Mutations in an antibody Fv directed at prefoldin subunit 5

The target was prefoldin subunit 5 (PFD5) of Arabidopsis thaliana: MASSSSRGEMEKMGIDQLKALKEQADLEVNLLQDSLNNIRTATVRLDAAAAALNDLSLRPQGKKMLVPLTASLYVPGTLDEADKVLVDIGTGYFIEKTMDDGKDYCQRKINLLKSNFDQLFEVAAKKKSVADEAGMVLQAKVKQLTAATTS

The starting Fv, with its heavy chain (HC) and light chain (LC) each numbered sequentially, was: VH: EVQLVESGGGLVRPGRSLRLSCTVSGFTFGDYTMSWVRQAPGKGLEWISFIRSKAYGGTTEYAASVKGRFTISRDDSKNIAYLQMNSLKTEDTAVYYCARDEDYPIYWEDYFDLWGQGTTVTVSS VL: DIQMTQSPSSLSASVGDRVTITCRTSQGISSALAWYQQKPGKAPKLLIFDASTLESGVPSRFSGSGSGTVFTLTISSLQPEDFAAYYCQQFDSYPYTFGQGTRLEIK

The predicted pose of the binder on its target:
């Protein structure tokens, strides 16, 4: 839905129309919330990658470090090329970049994710408002119908 | 097989309307941002419009040259993207391509990894 | 709008030559640049994205470099199928814009 309906237009709707409007809006809100969670998860991963790249760039070539073989087993190793890293481009596909190019890539993607999160958050907030209003109008109409049948 | 097939081009007079269709097969259409890009005869490429997936708000953007005259839309149930072109001008004469934006679900990066073969629109008196 | 200027606008070269095409932008775009190849009568084909990353299936003789405002596409050893038009495109901000194109012809 590209735009929201006014409260007055909702109050003119029948109960079945309001149920359909609320149900569609709720589905769209859930979809948008899942997308926002995906963006947040990706931002966390890129923040961690950027921190790791920054930490690696502070270490001299040949510095000894522990290399994981499994979750519980590590072996001694050394940095072989301090200038090169593999970068996850978001599909499970990795590409080789210089350390500086890897930092730049991470920062650009983090900035993009933050901007996309903000834009999508506003869309979701507007859709949630529509869902909440439809729910309130629906509840009021149901109460009117119930009151009429008991009187 | 992954395909984009444009249709709806033709010869029209200025001021008239056309609707272009882009029929998609071979990938999950609803997950992707779709764009229209045009190329005037002997000229370079011009991005026209995109529409994002419904999961990301279905938002649209337009180039200034077509804003207010062209409307992009999508029908995910039919795997079709549309470009409604109103108030056509002679400078709208071009081959119109639909393109899939390479759009990792969270990045909204608008470079085009898959293109249709194009449909020709000629606007002439 | 971000202006994209390619140089040269046309170029003649022989099979086996090394060719470099330059794209300059009117403002910084970080690495948000793509390169496309277009053969006559055909749709464009993505070669490179994020300035330097090769699209799957693109031969390794193609490479991209640059950041900010100056970018290059290099073909290390021209093949007969490489004679085509080439376009850069920025995807940093709306409206997305393309370079005017570079036509690469056989000498």
């Amino acid at each position: 839905m590209a735009s929201s309906s006014s409260r007055g237009e909702m109050e003119k709707m029948g109960i079945d129309q309001l149920k359909a409007l609320k149900e569609q809006a709720d589905l769209e809100v859930n979809l948008l919330q899942d997308s926002l969670n995906n963006i947040r998860t990706a931002t966390v991963r890129l923040d961690a990658a950027a921190a790791a790249l920054n930490d690696l760039s502070l270490r001299p070539q040949g510095k000894k470090m522990l290399v994981p073989l499994t979750a519980s087993l590590y072996v001694p190793g050394t940095l072989d090329e301090a200038d090169k890293v593999l970068v996850d481009i978001g599909t499970g596909y990795f590409i080789e970049k210089t350390m500086d190019d890897g930092k730049d890539y991470c920062q650009r993607k983090i900035n993009l994710l933050k901007s996309n999160f903000d834009q999508l958050f506003e869309v979701a907030a507007k859709k949630k408002s529509v869902a909440d209003e439809a729910g309130m109008v629906l509840q009021a109409k149901v109460k009117q119908l119930t009151a009429a049948t008991t009187s | 097989e992954v395909q984009l097939v444009e249709s709806g081009g033709g010869l029209v007079r200025p001021g008239r309307s056309l609707r272009l269709s882009c029929t998609v097969s071979g990938f999950t259409f609803g997950d992707y941002t779709m764009s229209w890009v045009r190329q005037a005869p002997g000229k370079g490429l011009e991005w026209i419009s995109f529409i994002r997936s419904k999961a990301y708000g279905g938002t649209t953007e337009y180039a200034a040259s077509v804003k207010g005259r062209f409307t992009i839309s999508r029908d995910d149930s039919k795997n079709i993207a549309y470009l409604q072109m109103n108030s056509l001008k002679t400078e709208d004469t071009a081959v119109y391509y639909c393109a899939r934006d390479e759009d990792y679900p969270i990045y909204w990066e608008d470079y085009f990894d898959l293109w249709g073969q194009g449909t020709t629109v000629t606007v002439s008196s | 709008d971000i202006q994209m200027t390619q140089s040269p606008s046309s170029l003649s070269a022989s099979v086996g030559d090394r060719v470099t095409i330059t794209c300059r932008t009117s403002q910084g775009i970080s690495s948000a640049l793509a390169w496309y190849q277009q053969k006559p009568g055909k749709a464009p084909k993505l070669l490179i994205f994020d300035a330097s990353t090769l699209e799957s299936g693109v031969p390794s003789r193609f490479s991209g470099s640059g950041s900010g405002t100056v970018f290059t596409l290099t073909i290390s050893s021209l093949q007969p199928e490489d004679f085509a038009a080439y376009y850069c495109q920025q995807f940093d901000s709306y409206p997305y814009t393309f370079g005017q194109g570079t036509r690469l012809e056989i000498k």

All structures and effects on binding described here were predicted by computation, and none was measured in a laboratory.

In silico, the first variant, combining HC Y104L, I106L, W108Q and E109Y in CDR-H3, was predicted to lower affinity sharply. In the parent sequence, HC Tyr104 had rested on target Gly90, HC Ile106 on Asn38, Ile39, Ala42 and Leu113, and HC Trp108 on Asn116, Gln119 and Leu120. HC Glu109 had formed salt bridges with target Arg108 and Lys109. The variant could not be placed reliably. Losing the charge pairs and the broad indole surface was a plausible cause, but no mutation was tested alone.

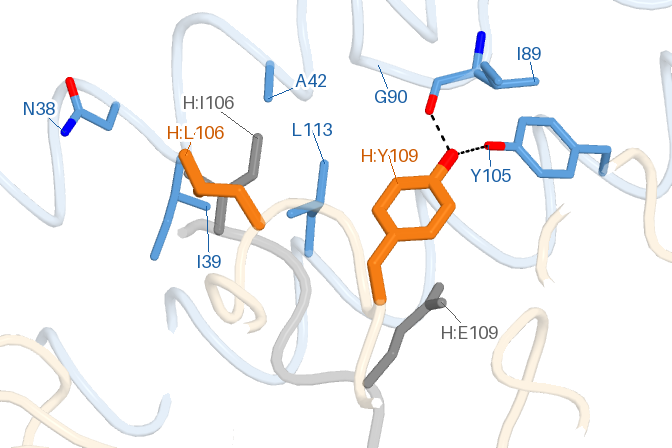
HC I106L and E109Y are shown with target Asn38, Ile39, Tyr105 and Leu113, with old side chains gray, new ones orange and target residues blue. Only one of the repeated predictions is pictured each time, with dashes for its possible hydrogen bonds; the text follows the consensus of the predictions, so the two can differ.

For HC E102R with LC D50E, T53I and D92N, the prediction was better binding, and this variant became the parent sequence. In CDR-L2, LC Asp50 had paired with target Arg108 and Lys109; the longer glutamate kept the Arg108 bridge and lay against Tyr105. LC Ile53 met target Ile95 as threonine had, but offered a wholly nonpolar surface. Neither HC 102 nor LC 92 made a lasting contact before or after, so the CDR-L2 pair was the likelier source of the gain.

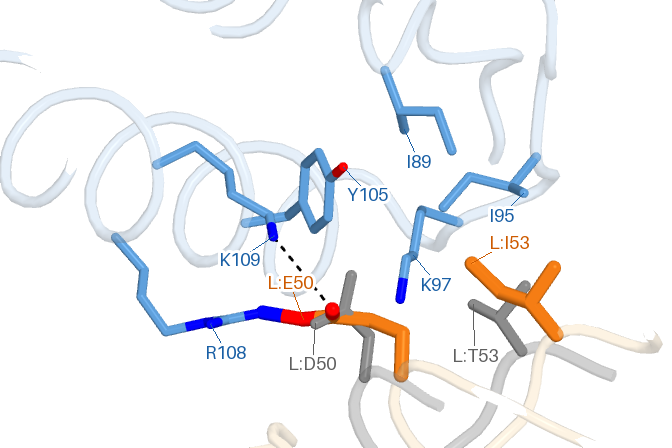
LC D50E and T53I are shown with target Ile95, Tyr105, Arg108 and Lys109.

With HC G57I and LC E50N and E55L on the binder, predicted binding fell far below that of the parent sequence, and no dependable complex emerged. HC Gly57 in CDR-H2 had grazed target Leu32, Leu120 and Val123, where a branched side chain may not have fitted. Neutral asparagine at LC 50 could not preserve the salt bridge to target Arg108. Either change might have been responsible, whereas LC Glu55 had held no stable contact.

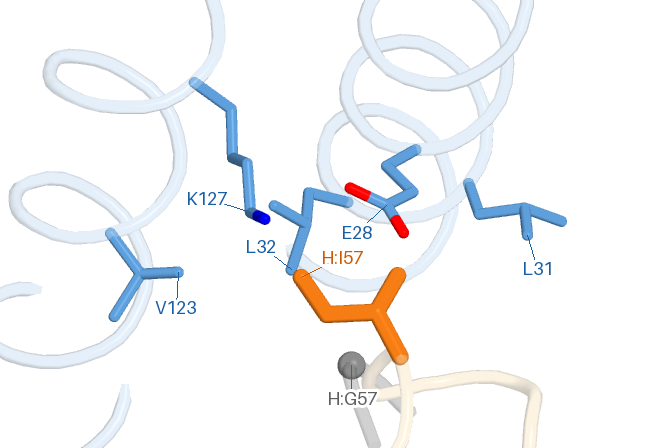
HC G57I is shown near target Leu31, Leu32 and Val123, with the old binder laid onto the new pose.

The computed verdict on HC R102E, I106L and Y107F was that binding held about steady, and the parent sequence was retained. HC Leu106 stayed against target Asn38 and Ile39 but lost Leu113, while HC Phe107 kept Lys109 and Leu113 but lost Leu46. Both backbone hydrogen bonds to target Asn116 survived, suggesting that similar hydrophobic side chains could seat the loop. HC Glu102 only brushed target Thr91. Elsewhere, new contacts from LC Ser30 and Phe49 may have offset losses at HC Tyr56 and Tyr104.

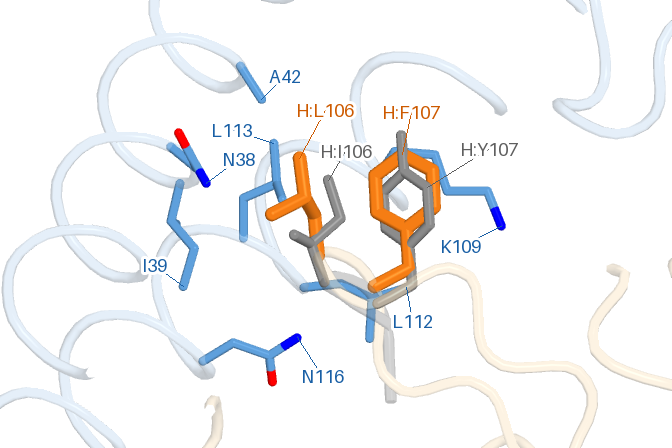
HC I106L and Y107F are shown with target Asn38, Ile39, Lys109, Leu113 and Asn116.

HC R102E with Y104W was expected to leave the Fv binding about as tightly, and was not adopted. HC Trp104 covered target Gly90 and Thr91 as tyrosine had, but lacked its hydrogen bond to the Gly90 backbone. That bond therefore seemed to be worth little. HC 102 had no regular partner with either charge.

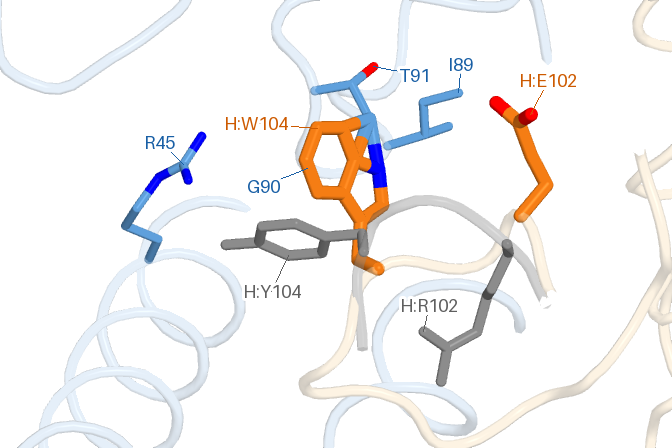
HC Y104W and R102E are shown with target Arg45, Ile89, Gly90 and Thr91.

In silico, HC T33W, R102E and P105D made no appreciable difference to affinity, and the parent sequence stood. Neither HC 33 in CDR-H1 nor HC 105 in CDR-H3 engaged the target before or after, and HC Glu102 just reached target Thr91. Contacts shifted toward the LC, whose Ser30 gained a hydrogen bond to target Asp104, while HC Ala55, Tyr56 and Tyr104 each lost some packing.

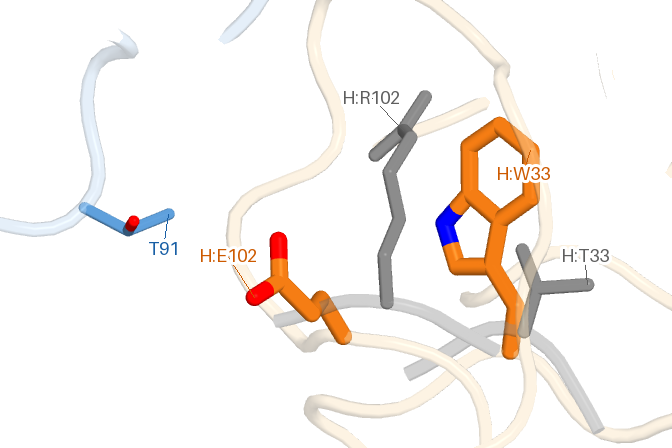
HC R102E and T33W are shown with target Thr91.

For HC D103L and Y104D with LC E55V, the computed call was no real difference, and the mutations were dropped. Aspartate at HC 104 gave up the tyrosine's hold on target Gly90 and Thr91 and only skimmed Ile89, suggesting that the ring was dispensable. HC Ile106 traded target Asn38 and Ile39 for Ala42. The new nonpolar residues at HC 103 and LC 55 found no partner, like the acids they replaced.

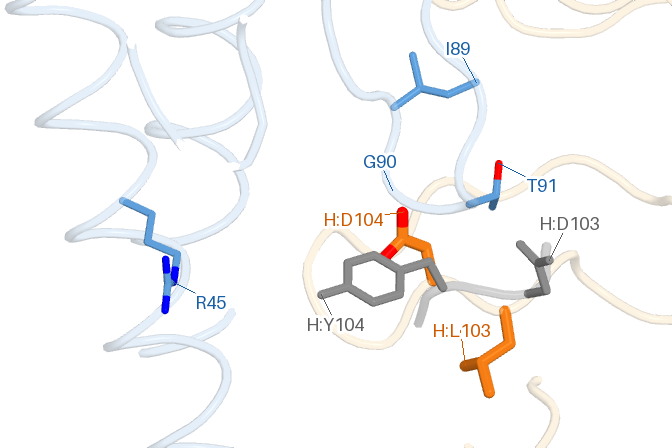
HC Y104D and D103L are shown with target Arg45, Ile89, Gly90 and Thr91.

With HC T59I, Y104E and P105D, predicted binding rose above that of the parent sequence, and all three were carried forward. HC Thr59 in CDR-H2 had made no lasting contact, but isoleucine lay against Gln119 and Val123 on a target helix. HC Glu104 relinquished target Gly90 and Thr91, and HC 105 remained out of contact. LC Ile53 also gained target Ile89 and Tyr93, while HC Tyr56 lost Ile39. The added nonpolar packing at HC 59 was the most direct explanation, although it was not isolated.

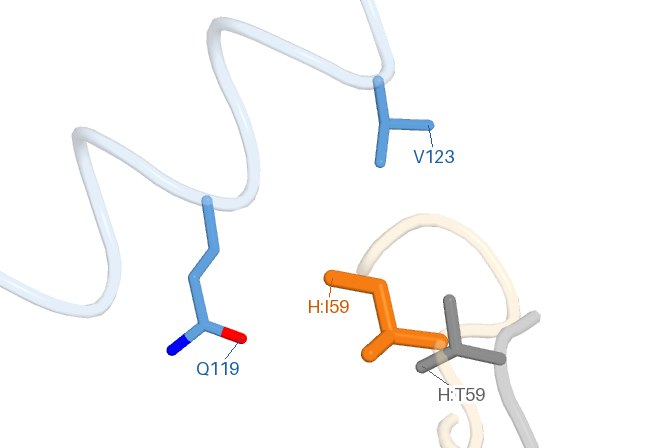
HC T59I is shown with target Gln119 and Val123.

The verdict on HC D31Y alone was essentially unchanged predicted binding, and it was not kept. Neither side chain at this CDR-H1 position engaged the target consistently, so the added ring apparently had nothing to bury itself against.

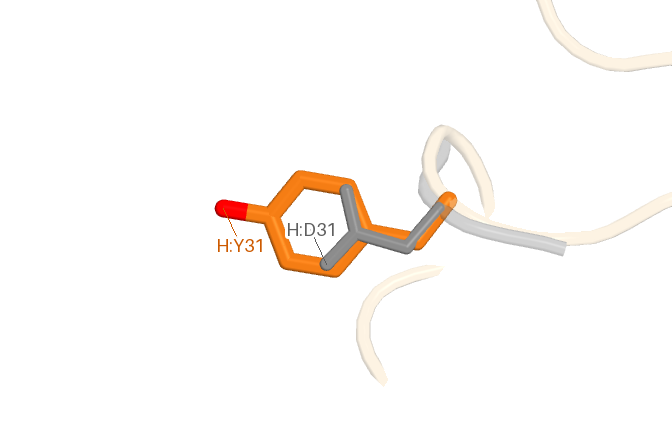
HC D31Y is shown, with no target residue near enough to be drawn.

HC G58Y, R102Y and D103G with LC N92L and Y94T were expected to leave the Fv binding slightly more tightly, and this variant became the parent sequence. In CDR-L3, LC Asn92 had only grazed target Arg108 and Leu112, whereas leucine settled against Arg108. An arginine offers a nonpolar stalk as well as a charge, which may account for the small gain. HC 102 remained in marginal contact with target Thr91, and the other three positions stayed off the interface.

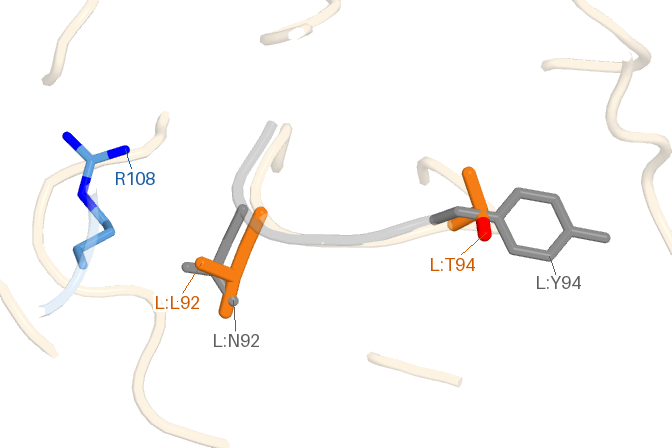
LC N92L and Y94T are shown with target Arg108.

In silico, HC F50Y and Y102R with LC T94Y left affinity about the same, and the parent sequence was kept. None of the new side chains held a target contact, and HC 102 lost only its light touch on target Thr91. Since two of the mutations were reversions, HC Tyr102 and LC Thr94 had probably contributed little to the preceding gain.

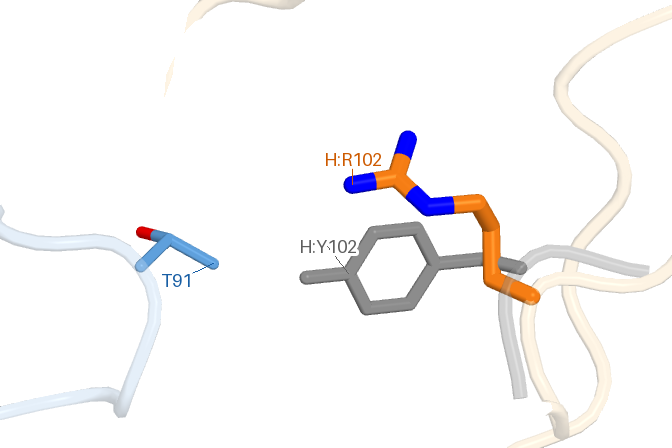
HC Y102R is shown with target Thr91.

For HC Y102R and E104P with LC T94Y, the prediction was again no clear difference, and the variant was set aside. HC Arg102 left target Thr91 and approached the like charge of Lys109, without an evident net penalty. Neither HC 104 nor LC 94 engaged the target before or after, and even proline appeared acceptable at HC 104.

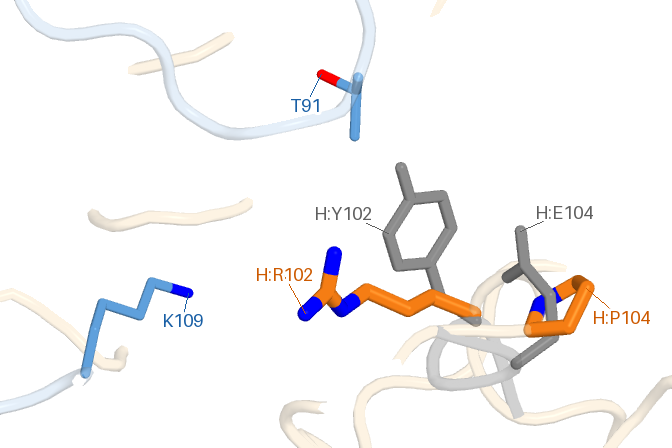
HC Y102R and E104P are shown with target Thr91 and Lys109.

With HC Y56R, I59F and W108L, modelled binding went down relative to the parent sequence, which was retained. The Fv shifted on the target. HC Arg56 exchanged the tyrosine's contacts with target Ser35 and Leu120 for a hydrogen bond to Asn116. HC Phe59 kept target Gln119 but lost Leu120 and Val123, and the side chain at HC 108 moved from Asn116 and Gln119 to Lys109, Leu112 and Leu113. Packing against target Leu31 and Ile39 also disappeared. New hydrogen bonds apparently did not repay the lost hydrophobic fit, though no single mutation could be blamed.

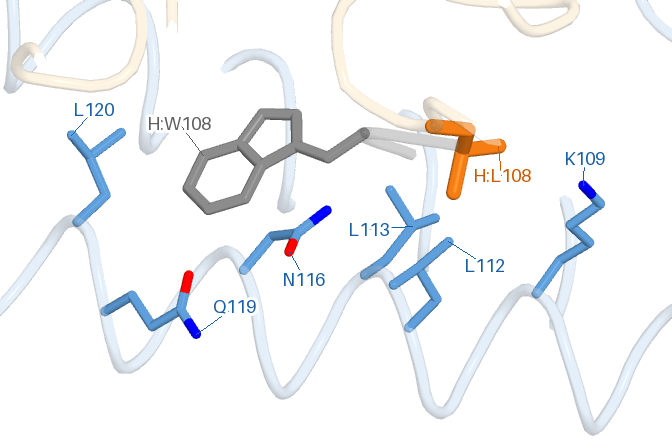
HC W108L is shown with target Lys109, Leu112, Leu113, Asn116 and Gln119.

The computed verdict on HC K54Q and I106H with LC S31W was greatly worsened binding, and the variant, which had no reliable placement, was discarded. HC Lys54 had lain against target Glu28 and Leu31, and HC Ile106 against Ile39 and Leu113, a nonpolar site likely to suit histidine poorly. LC Ser31 had sat just beside target Lys97 and Arg108, perhaps leaving too little room for tryptophan. These possible causes could not be separated.

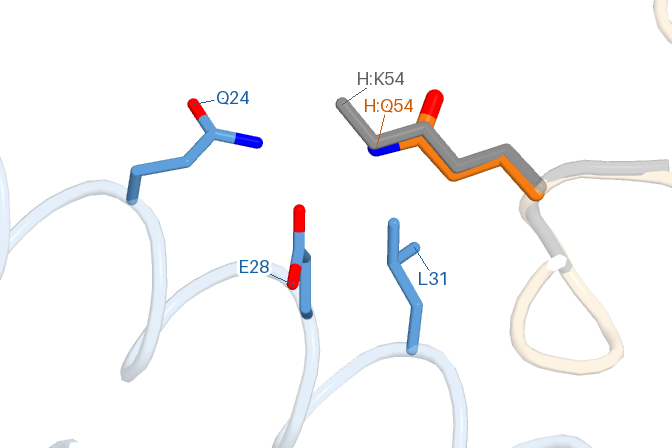
HC K54Q is shown with target Gln24, Glu28 and Leu31.

The best design overall was the tenth variant: VH: EVQLVESGGGLVRPGRSLRLSCTVSGFTFGDYTMSWVRQAPGKGLEWISFIRSKAYGYITEYAASVKGRFTISRDDSKNIAYLQMNSLKTEDTAVYYCARDYGEDIYWEDYFDLWGQGTTVTVSS VL: DIQMTQSPSSLSASVGDRVTITCRTSQGISSALAWYQQKPGKAPKLLIFEASILESGVPSRFSGSGSGTVFTLTISSLQPEDFAAYYCQQFLSTPYTFGQGTRLEIK

It carried HC G58Y, T59I, E102Y, D103G, Y104E and P105D, with LC D50E, T53I, D92L and Y94T. It was predicted to bind far better than the starting Fv, with moderate confidence in the modelled interface.

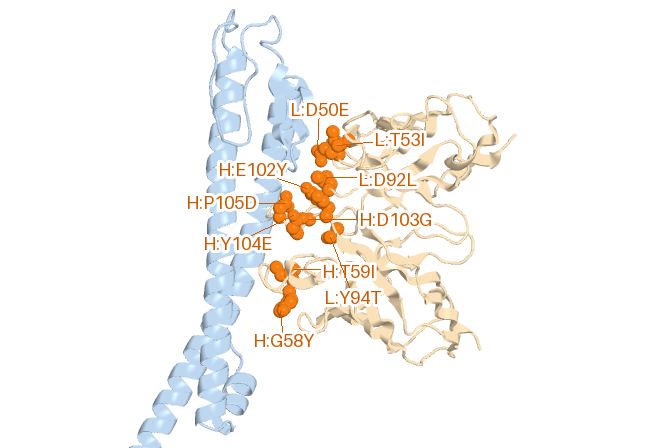
The final complex is shown with the target pale blue, the binder pale orange and the side chains that differ from the start as orange spheres.

Against this target, the predictions favored a hydrophobic CDR-H3 tip: an aliphatic residue at HC 106 and an aromatic one at HC 107, both hydrogen bonded through the backbone to target Asn116, with HC Trp108 alongside. They favored acids at HC 109 and LC 50, facing the basic patch of target Arg108 and Lys109. Gains accompanied aliphatic side chains around this core, with HC Ile59 on target Gln119, Leu120 and Val123, LC Ile53 on the strand residues Ile89, Tyr93 and Ile95, and, more modestly, LC Leu92 on Arg108. HC Lys54, Ala55 and Tyr56 covered the target helix around Leu31 and Ser35, while HC 31, 33 and 102 to 105 tolerated change.

The changes to avoid, all inferred from combined mutations, were removing those two acids, placing polar residues at HC 106 or 108, replacing the rings of HC Tyr56 and Trp108, and adding bulk at HC Gly57, HC Ile59 or LC Ser31.